# Fitting a nanobody to a cucurbit S-protein homolog

The site on this S-protein homolog from the Cucurbitaceae poses a mixed chemical problem. Aromatic rings, which favor burial, lie beside acidic side chains, which need water or a polar partner. A binder has to cover the former without stranding the latter.

Target: MVKAVNLAIKELNLGSYRQWPGSHWQVTIRNYLKGSANLTVHCKSKDDDLGEHVIEFRGRYEWKFKENFWQTTLFWCNFKSMYGHASGEVFWPEKSDWLAYRCDFSNCIWVARGDQGIYLAHVPQRTFELKYRWQK

Starting nanobody: QVQLQESGGGLVQAGGSLRLSCAVSGIIVSNYFMYWYRQAPGKQRELVAIIFRDGSTDYADSAKGRFTISRDNTKNTVYLQMDNLKPEDTAVYYCNAKATGLNYWGQGTQVTVSS

The predicted pose of the binder on its target:
């Protein structure tokens, strides 16, 4: 647990992720699960099914998109691992800038790490917040 | 055309103070998240301070209690007051403006803190 969590913090190097100009966004999903476990992820929006992907330890799955004019773009994901399943939104409409700030207005980085669930990176502060816990 | 111009850097002795300015044209600073970042040679660029659109602020741990970010909306300028400077504060300091889909950087100003 502590070893895998510390490795994820060190290896993610949050200050080096590319920032995109304009209204382009990226979602990145990384796997730093305890025990070097695989992560299965399946993400969708209203109009697109991004398919199921298996992400190996230290791997990533990412996609870029342009937020629509009305700012109603929503992606949600199902996550599976040896620790259970979790689901939730990974990009969503908001009236505040809560998500935008954490994504540094560019790249929303979600990390499976340790054994508790899926975390959202707080890119400017270089910390992580648990958002979706594993369920049995 | 959007421009962010930092000034006020220089050489200062440890324990001293500097005030950095970021003069901004082409955008209104109160509509943006305004940041100070710094980058020392061989290191990642790191957050120092942020002033949010509503005027509230936040700081990296290394800056808390010593640095103060502020904004003058009539001059469209953001400041970083740096007190009790230490050699480890030596870096190029960058002003940065962000909003949804928008990201503007200044060219940076060198701060060097000697022992």
């Amino acid at each position: 647990m502590v070893k895998a969590v510390n490795l994820a913090i060190k290896e993610l190097n949050l200050g080096s992720y590319r920032q995109w100009p304009g209204s382009h966004w990226q979602v990145t999903i990384r796997n730093y699960l305890k025990g070097s476990a695989n992560l299965t992820v399946h993400c969708k929006s209203k109009d697109d099914d991004l398919g199921e992907h298996v992400i190996e330890f230290r791997g990533r799955y990412e996609w870029k998109f342009k937020e629509n004019f009305w700012q109603t773009t929503l992606f949600w994901c199902n996550f599976k691992s040896m620790y259970g399943h979790a689901s939730g939104e990974v990009f969503w409409p908001e009236k505040s800038d809560w998500l935008a700030y954490r994504c540094d207005f560019s790249n929303c980085i979600w990390v499976a790490r340790g054994d508790q669930g899926i975390y959202l990176a707080h890119v400017p502060q270089r910390t992580f917040e648990l958002k979706y816990r594993w369920q049995k | 055309q959007v421009q962010l111009q930092e000034s006020g850097g220089g050489l200062v002795q440890a324990g001293g103070s500097l005030r950095l300015s970021c003069a901004v044209s082409g955008i209104i600073v109160s509509n943006y998240f305004m940041y100070w970042y710094r980058q020392a040679p061989g290191k990642q660029r790191e957050l120092v301070a942020i002033i949010f659109r509503d005027g509230s602020t936040d700081y990296a741990d290394s800056a808390k209690g010593r640095f103060t970010i502020s904004r003058d909306n009539t001059k469209n300028t953001v400041y970083l007051q740096m007190d009790n400077l230490k050699p480890e504060d030596t870096a190029v300091y960058y002003c940065n403006a962000k909003a949804t889909g928008l990201n503007y950087w200044g060219q940076g100003t060198q701060v060097t803190v000697s022992s």

Numbering runs sequentially along each chain and follows no antibody scheme. All structures and binding outcomes here are computer predictions, and none was measured.

## 1. Y35E

The binder's Tyr35, in CDR1, only grazes the target's Tyr101, Asp104 and Phe105. Placed in the starting design, Y35E shifts predicted binding very unfavorably. The complex no longer has a reliable pose, possibly because a carboxylate is unwelcome beside aromatic rings and another acid.

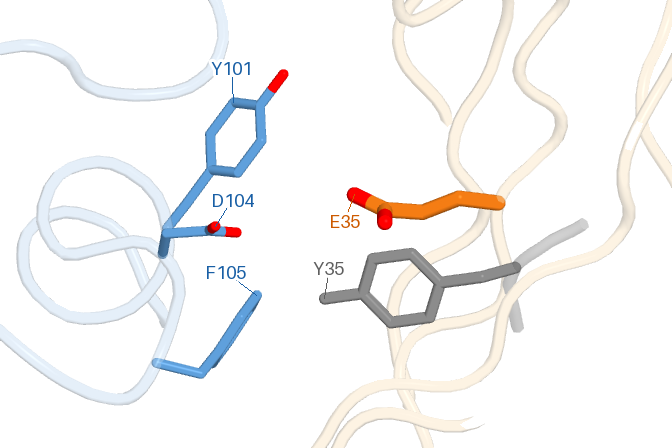
Y35E near the target's Tyr101, Asp104 and Phe105, with the old side chain gray, the new one orange and target residues blue. These views use one predicted model apiece and draw its polar contacts as dashes; the text counts only contacts that most of the models share.

## 2. I50T

Ile50, in the binder's CDR2, rests against the target's Tyr101. In a word, the prediction for I50T is better. Threonine keeps that packing and adds a hydrogen bond to Tyr101, which may explain the gain, though the pose also shifts. I50T is carried forward.

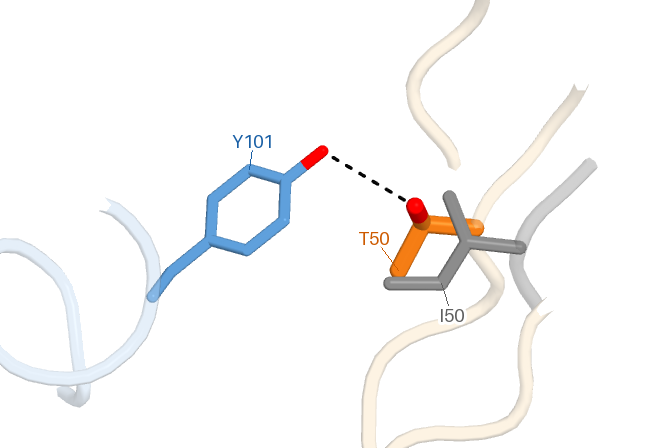
I50T beside the target's Tyr101.

## 3. F33L

The binder's Phe33, in CDR1, lies against the target's Asp97, Tyr101 and Phe105. Should the binder carry F33L, its affinity is expected to rise. Leucine touches the same residues, so the contacts leave the gain unexplained; perhaps a smaller aliphatic group fits more easily. F33L joins I50T.

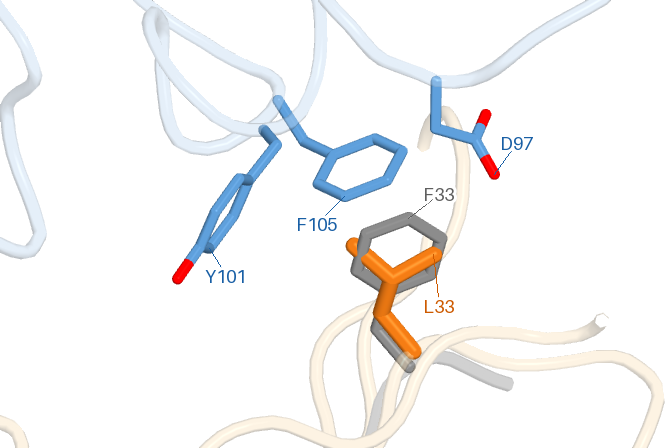
F33L with the target's Asp97, Tyr101 and Phe105.

## 4. L33W

The binder's new Leu33 sits against the target's Asp97, Tyr101 and Phe105. Once L33W is introduced, the nanobody is predicted to bind far more weakly than the best design so far. No dependable pose emerges, suggesting that the indole is too bulky here.

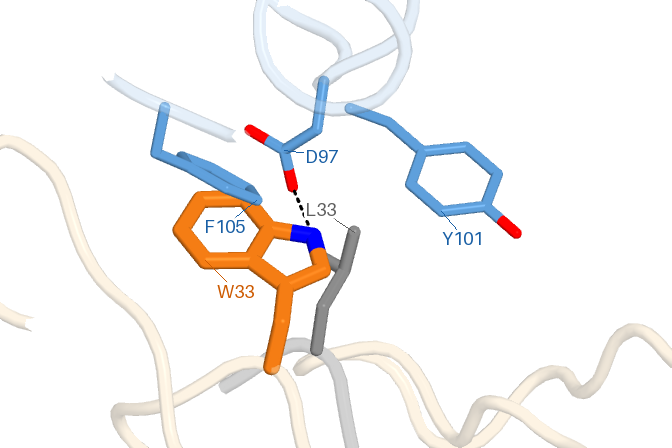
L33W among the target's Asp97, Tyr101 and Phe105.

## 5. K98N

Lys98, in the binder's CDR3, packs against the target's Asp104 and Phe105 and forms a salt bridge with Asp104. In the best design so far, K98N sharply worsens predicted binding. The pose becomes uncertain. Asparagine is short and neutral, so it probably replaces neither the ion pair nor the packing.

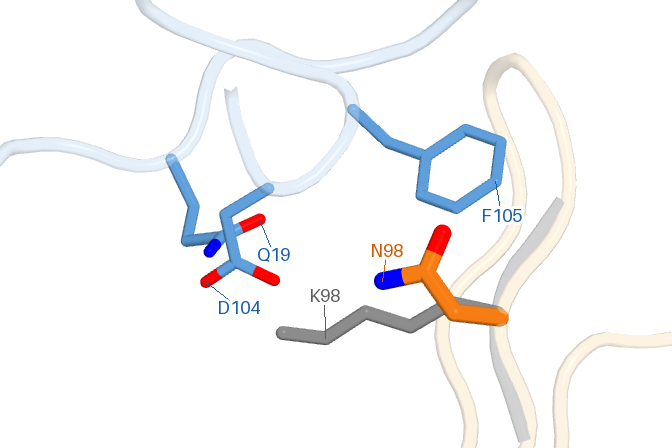
K98N laid onto the earlier design's pose, with the target's Gln19, Asp104 and Phe105.

## 6. K98A

This variant trims the same lysine, partner to the target's Asp104 and Phe105, to a methyl group. The computed verdict on K98A is much worse. Again there is no trustworthy pose. Lysine's charge and reach both plausibly matter, but these replacements remove them together. Lys98 stays.

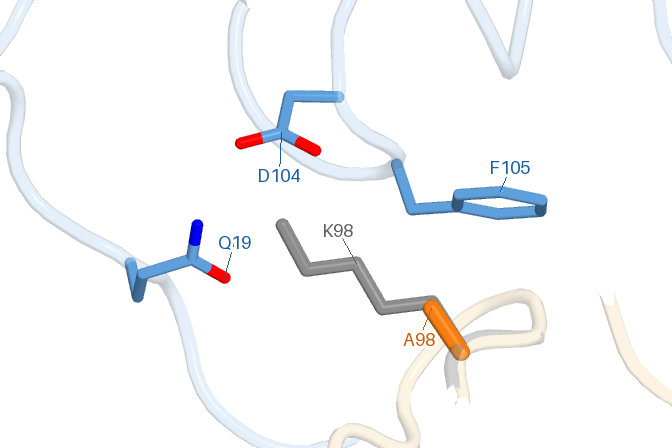
K98A laid onto the earlier design's pose, with the target's Gln19, Asp104 and Phe105.

## 7. T100I

The binder's Thr100, in CDR3, touched the target's Trp25 at the start and now leans on Ser23. With T100I, predicted affinity holds about steady. Isoleucine keeps Ser23 and also reaches the target's Phe105, but the extra hydrophobic contact apparently adds little. Threonine is retained.

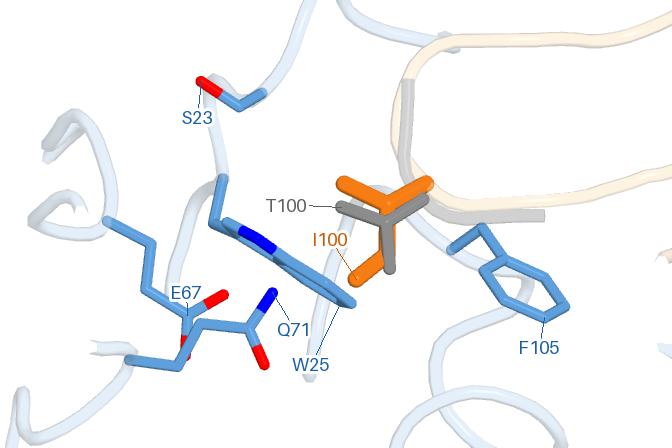
T100I with the target's Ser23, Trp25, Glu67, Gln71 and Phe105.

## 8. F52L

Phe52, in the binder's CDR2, packs against the target's Tyr101. Once F52L is introduced, the model predicts a tighter binder.

Leucine itself only brushes the target's Asp97 and Tyr101. Elsewhere, the binder's Leu47 gains packing against the target's Gln125, and the binder's Tyr59 gains a backbone hydrogen bond to that glutamine. Removing the ring may let the neighboring surface settle closer. The best design so far now carries I50T+F33L+F52L.

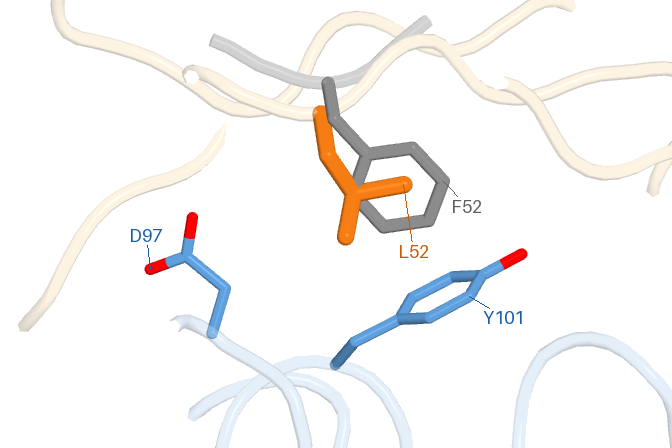
F52L near the target's Asp97 and Tyr101.

## 9. L33F

This replacement restores the binder's original phenylalanine where Leu33 meets the target's Asp97, Tyr101 and Phe105. Placed in the best design so far, L33F shifts modelled binding strongly for the worse.

The ring keeps those partners, and the binder's Thr100 regains the target's Trp25. However, the binder's framework Gln44 loses its hydrogen bond and packing with the target's Arg126. The larger side chain may tilt the nanobody enough to loosen a distant contact.

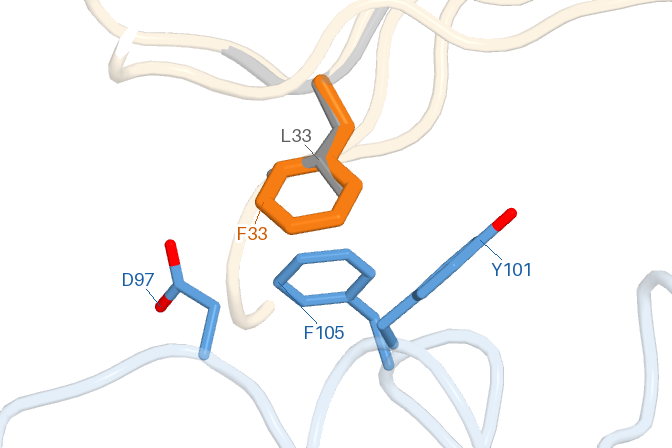
L33F with the target's Asp97, Tyr101 and Phe105, the old binder laid onto the new pose.

## 10. L33K

Here lysine replaces the binder's Leu33, next to the target's Asp97, Tyr101 and Phe105. I would sum up the prediction for L33K as far worse. The model finds no convincing pose. Although Asp97 offers an opposite charge, burying an ammonium group by the rings probably costs more than pairing could repay.

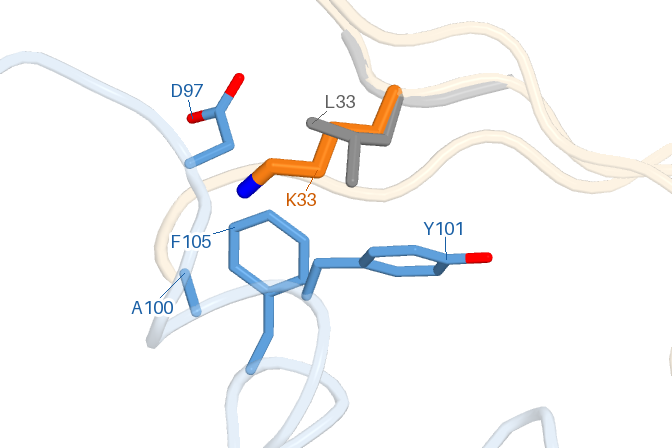
L33K laid onto the earlier design's pose, with the target's Asp97, Ala100, Tyr101 and Phe105.

## 11. D58G

The binder's Asp58, in CDR2, hydrogen-bonds to the target's Tyr101 and Gln125 and also packs against Tyr101. Should the binder carry D58G, its predicted affinity falls steeply. No pose can be assigned with confidence. Glycine has no side chain to link those residues, and it may also make the backbone more flexible.

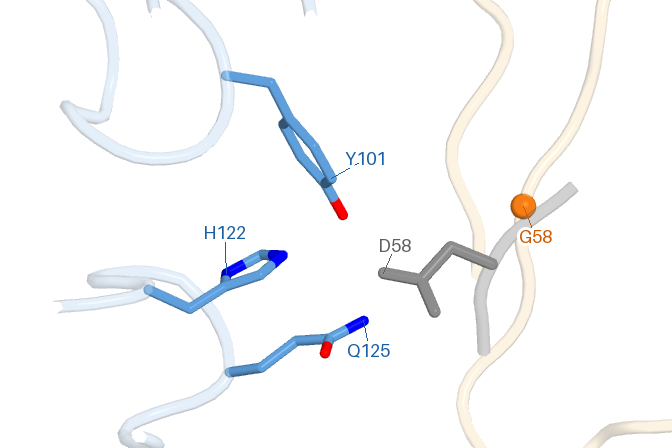
D58G near the target's Tyr101, His122 and Gln125.

## 12. Y35L

By now the binder's Tyr35 packs against the target's Tyr101. With Y35L in place, the nanobody becomes a weaker binder in the model.

Leucine hardly reaches Tyr101, and packing is lost between binder Leu33 and target Asp97, and between binder Lys98 and target Asp104. New contacts from the binder's Leu47 to Tyr101 and from its Asp58 to the target's His122 evidently do not compensate. Since glutamate also did poorly, tyrosine's ring probably helps seat the interface.

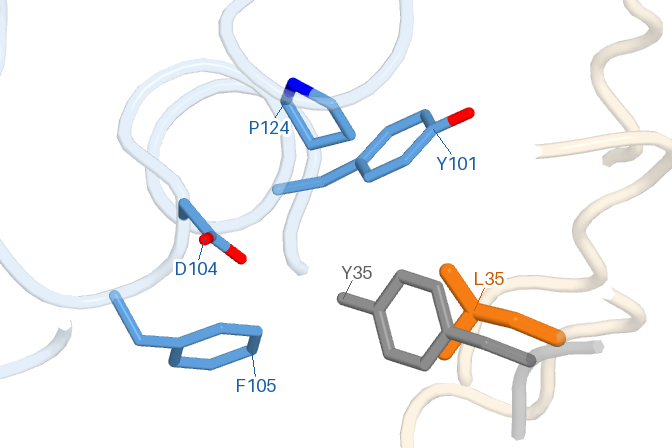
Y35L with the target's Tyr101, Asp104, Phe105 and Pro124.

## 13. L33I

This variant swaps the binder's Leu33, against the target's Asp97, Tyr101 and Phe105, for its isomer. L33I leaves predicted binding roughly where it was. Isoleucine keeps those contacts, and the binder's Arg53 gains a backbone hydrogen bond to Asp97. The branch point seems to matter little, and leucine stays.

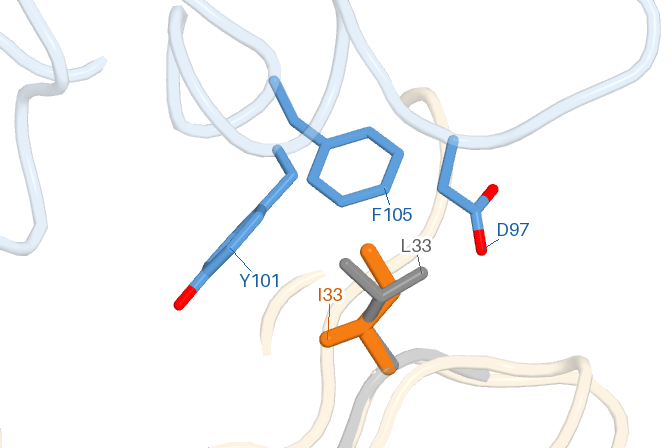
L33I beside the target's Asp97, Tyr101 and Phe105.

## 14. L33V

Valine shortens the binder's Leu33 by a carbon where it meets the target's Asp97, Tyr101 and Phe105. In a word, the computed effect of L33V is neutral. Valine loses Tyr101, while the binder's Arg53 adds a backbone hydrogen bond to Asp97 and its Thr100 touches the target's Trp25. These changes may cancel, and leucine is kept.

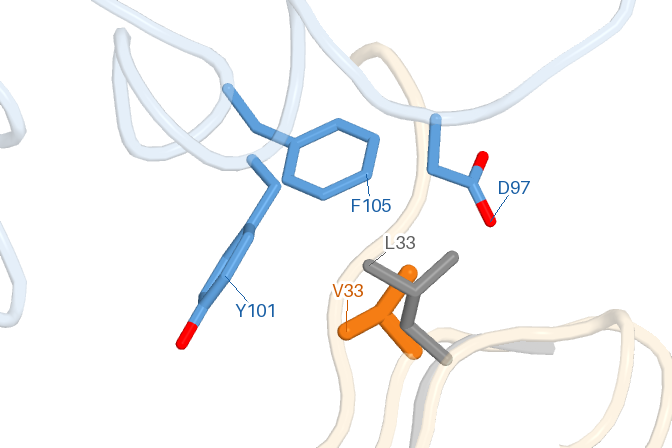
L33V beside the target's Asp97, Tyr101 and Phe105.

## 15. T100H

The binder's Thr100 still rests on the target's Ser23. Should the binder carry T100H, its affinity is expected to fall. Histidine contacts the target's Gln19 instead. The binder's Asp58 gains a hydrogen bond to the target's His122, but its Lys98 stops packing against the target's Asp104. Unlike isoleucine, the imidazole may nudge CDR3 out of position.

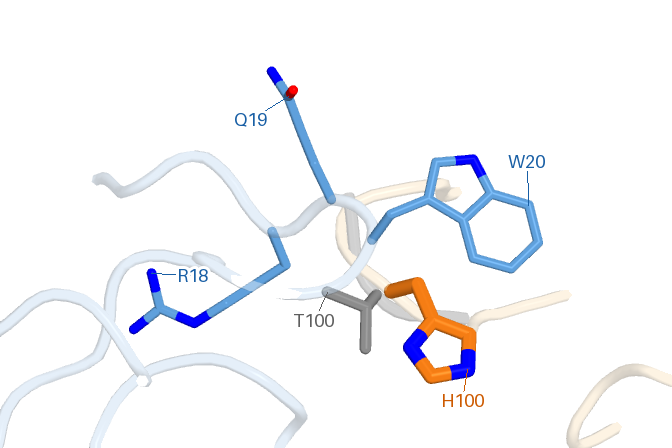
T100H with the target's Arg18, Gln19 and Trp20, the old binder laid onto the new pose.

## What the predictions favor

The best design overall carries F33L+I50T+F52L. It is predicted to bind far better than the starting nanobody, and its interface is modelled with confidence.

Final nanobody: QVQLQESGGGLVQAGGSLRLSCAVSGIIVSNYLMYWYRQAPGKQRELVATILRDGSTDYADSAKGRFTISRDNTKNTVYLQMDNLKPEDTAVYYCNAKATGLNYWGQGTQVTVSS

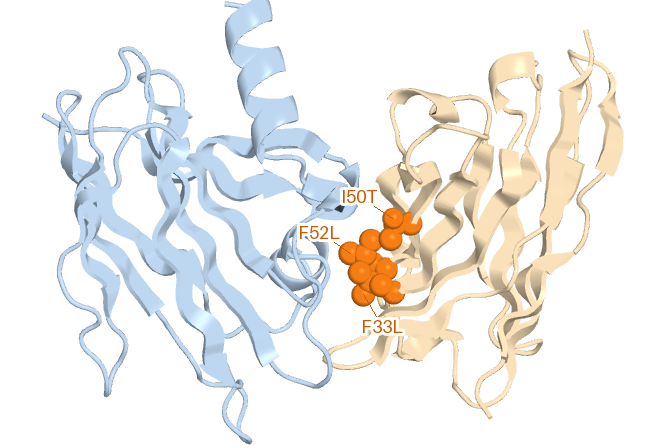
The final complex, with the target pale blue, the binder pale orange and side chains that differ from the start as orange spheres.

The target's Tyr101 is the hub. Around it, the predictions favor an aliphatic side chain at binder position 33 (leucine, isoleucine or valine), tyrosine at 35, a small hydrogen-bonding threonine at 50, and leucine over phenylalanine at 52. The binder's Asp58 links Tyr101 to the target's Gln125, and its Lys98 pairs with the target's Asp104 while covering Phe105. Binder position 100 accepts threonine or isoleucine.

The binder's Arg53 forms a salt bridge with the target's Asp97, while its Gln44, Arg45, Leu47 and Tyr59 hold the target's stretch from Pro124 to Arg126. None of these was varied, so their importance is untested.

On the binder, the predictions argue against aromatics or lysine at 33, glutamate or leucine at 35, histidine at 100, and stripping back the side chains at 58 or 98.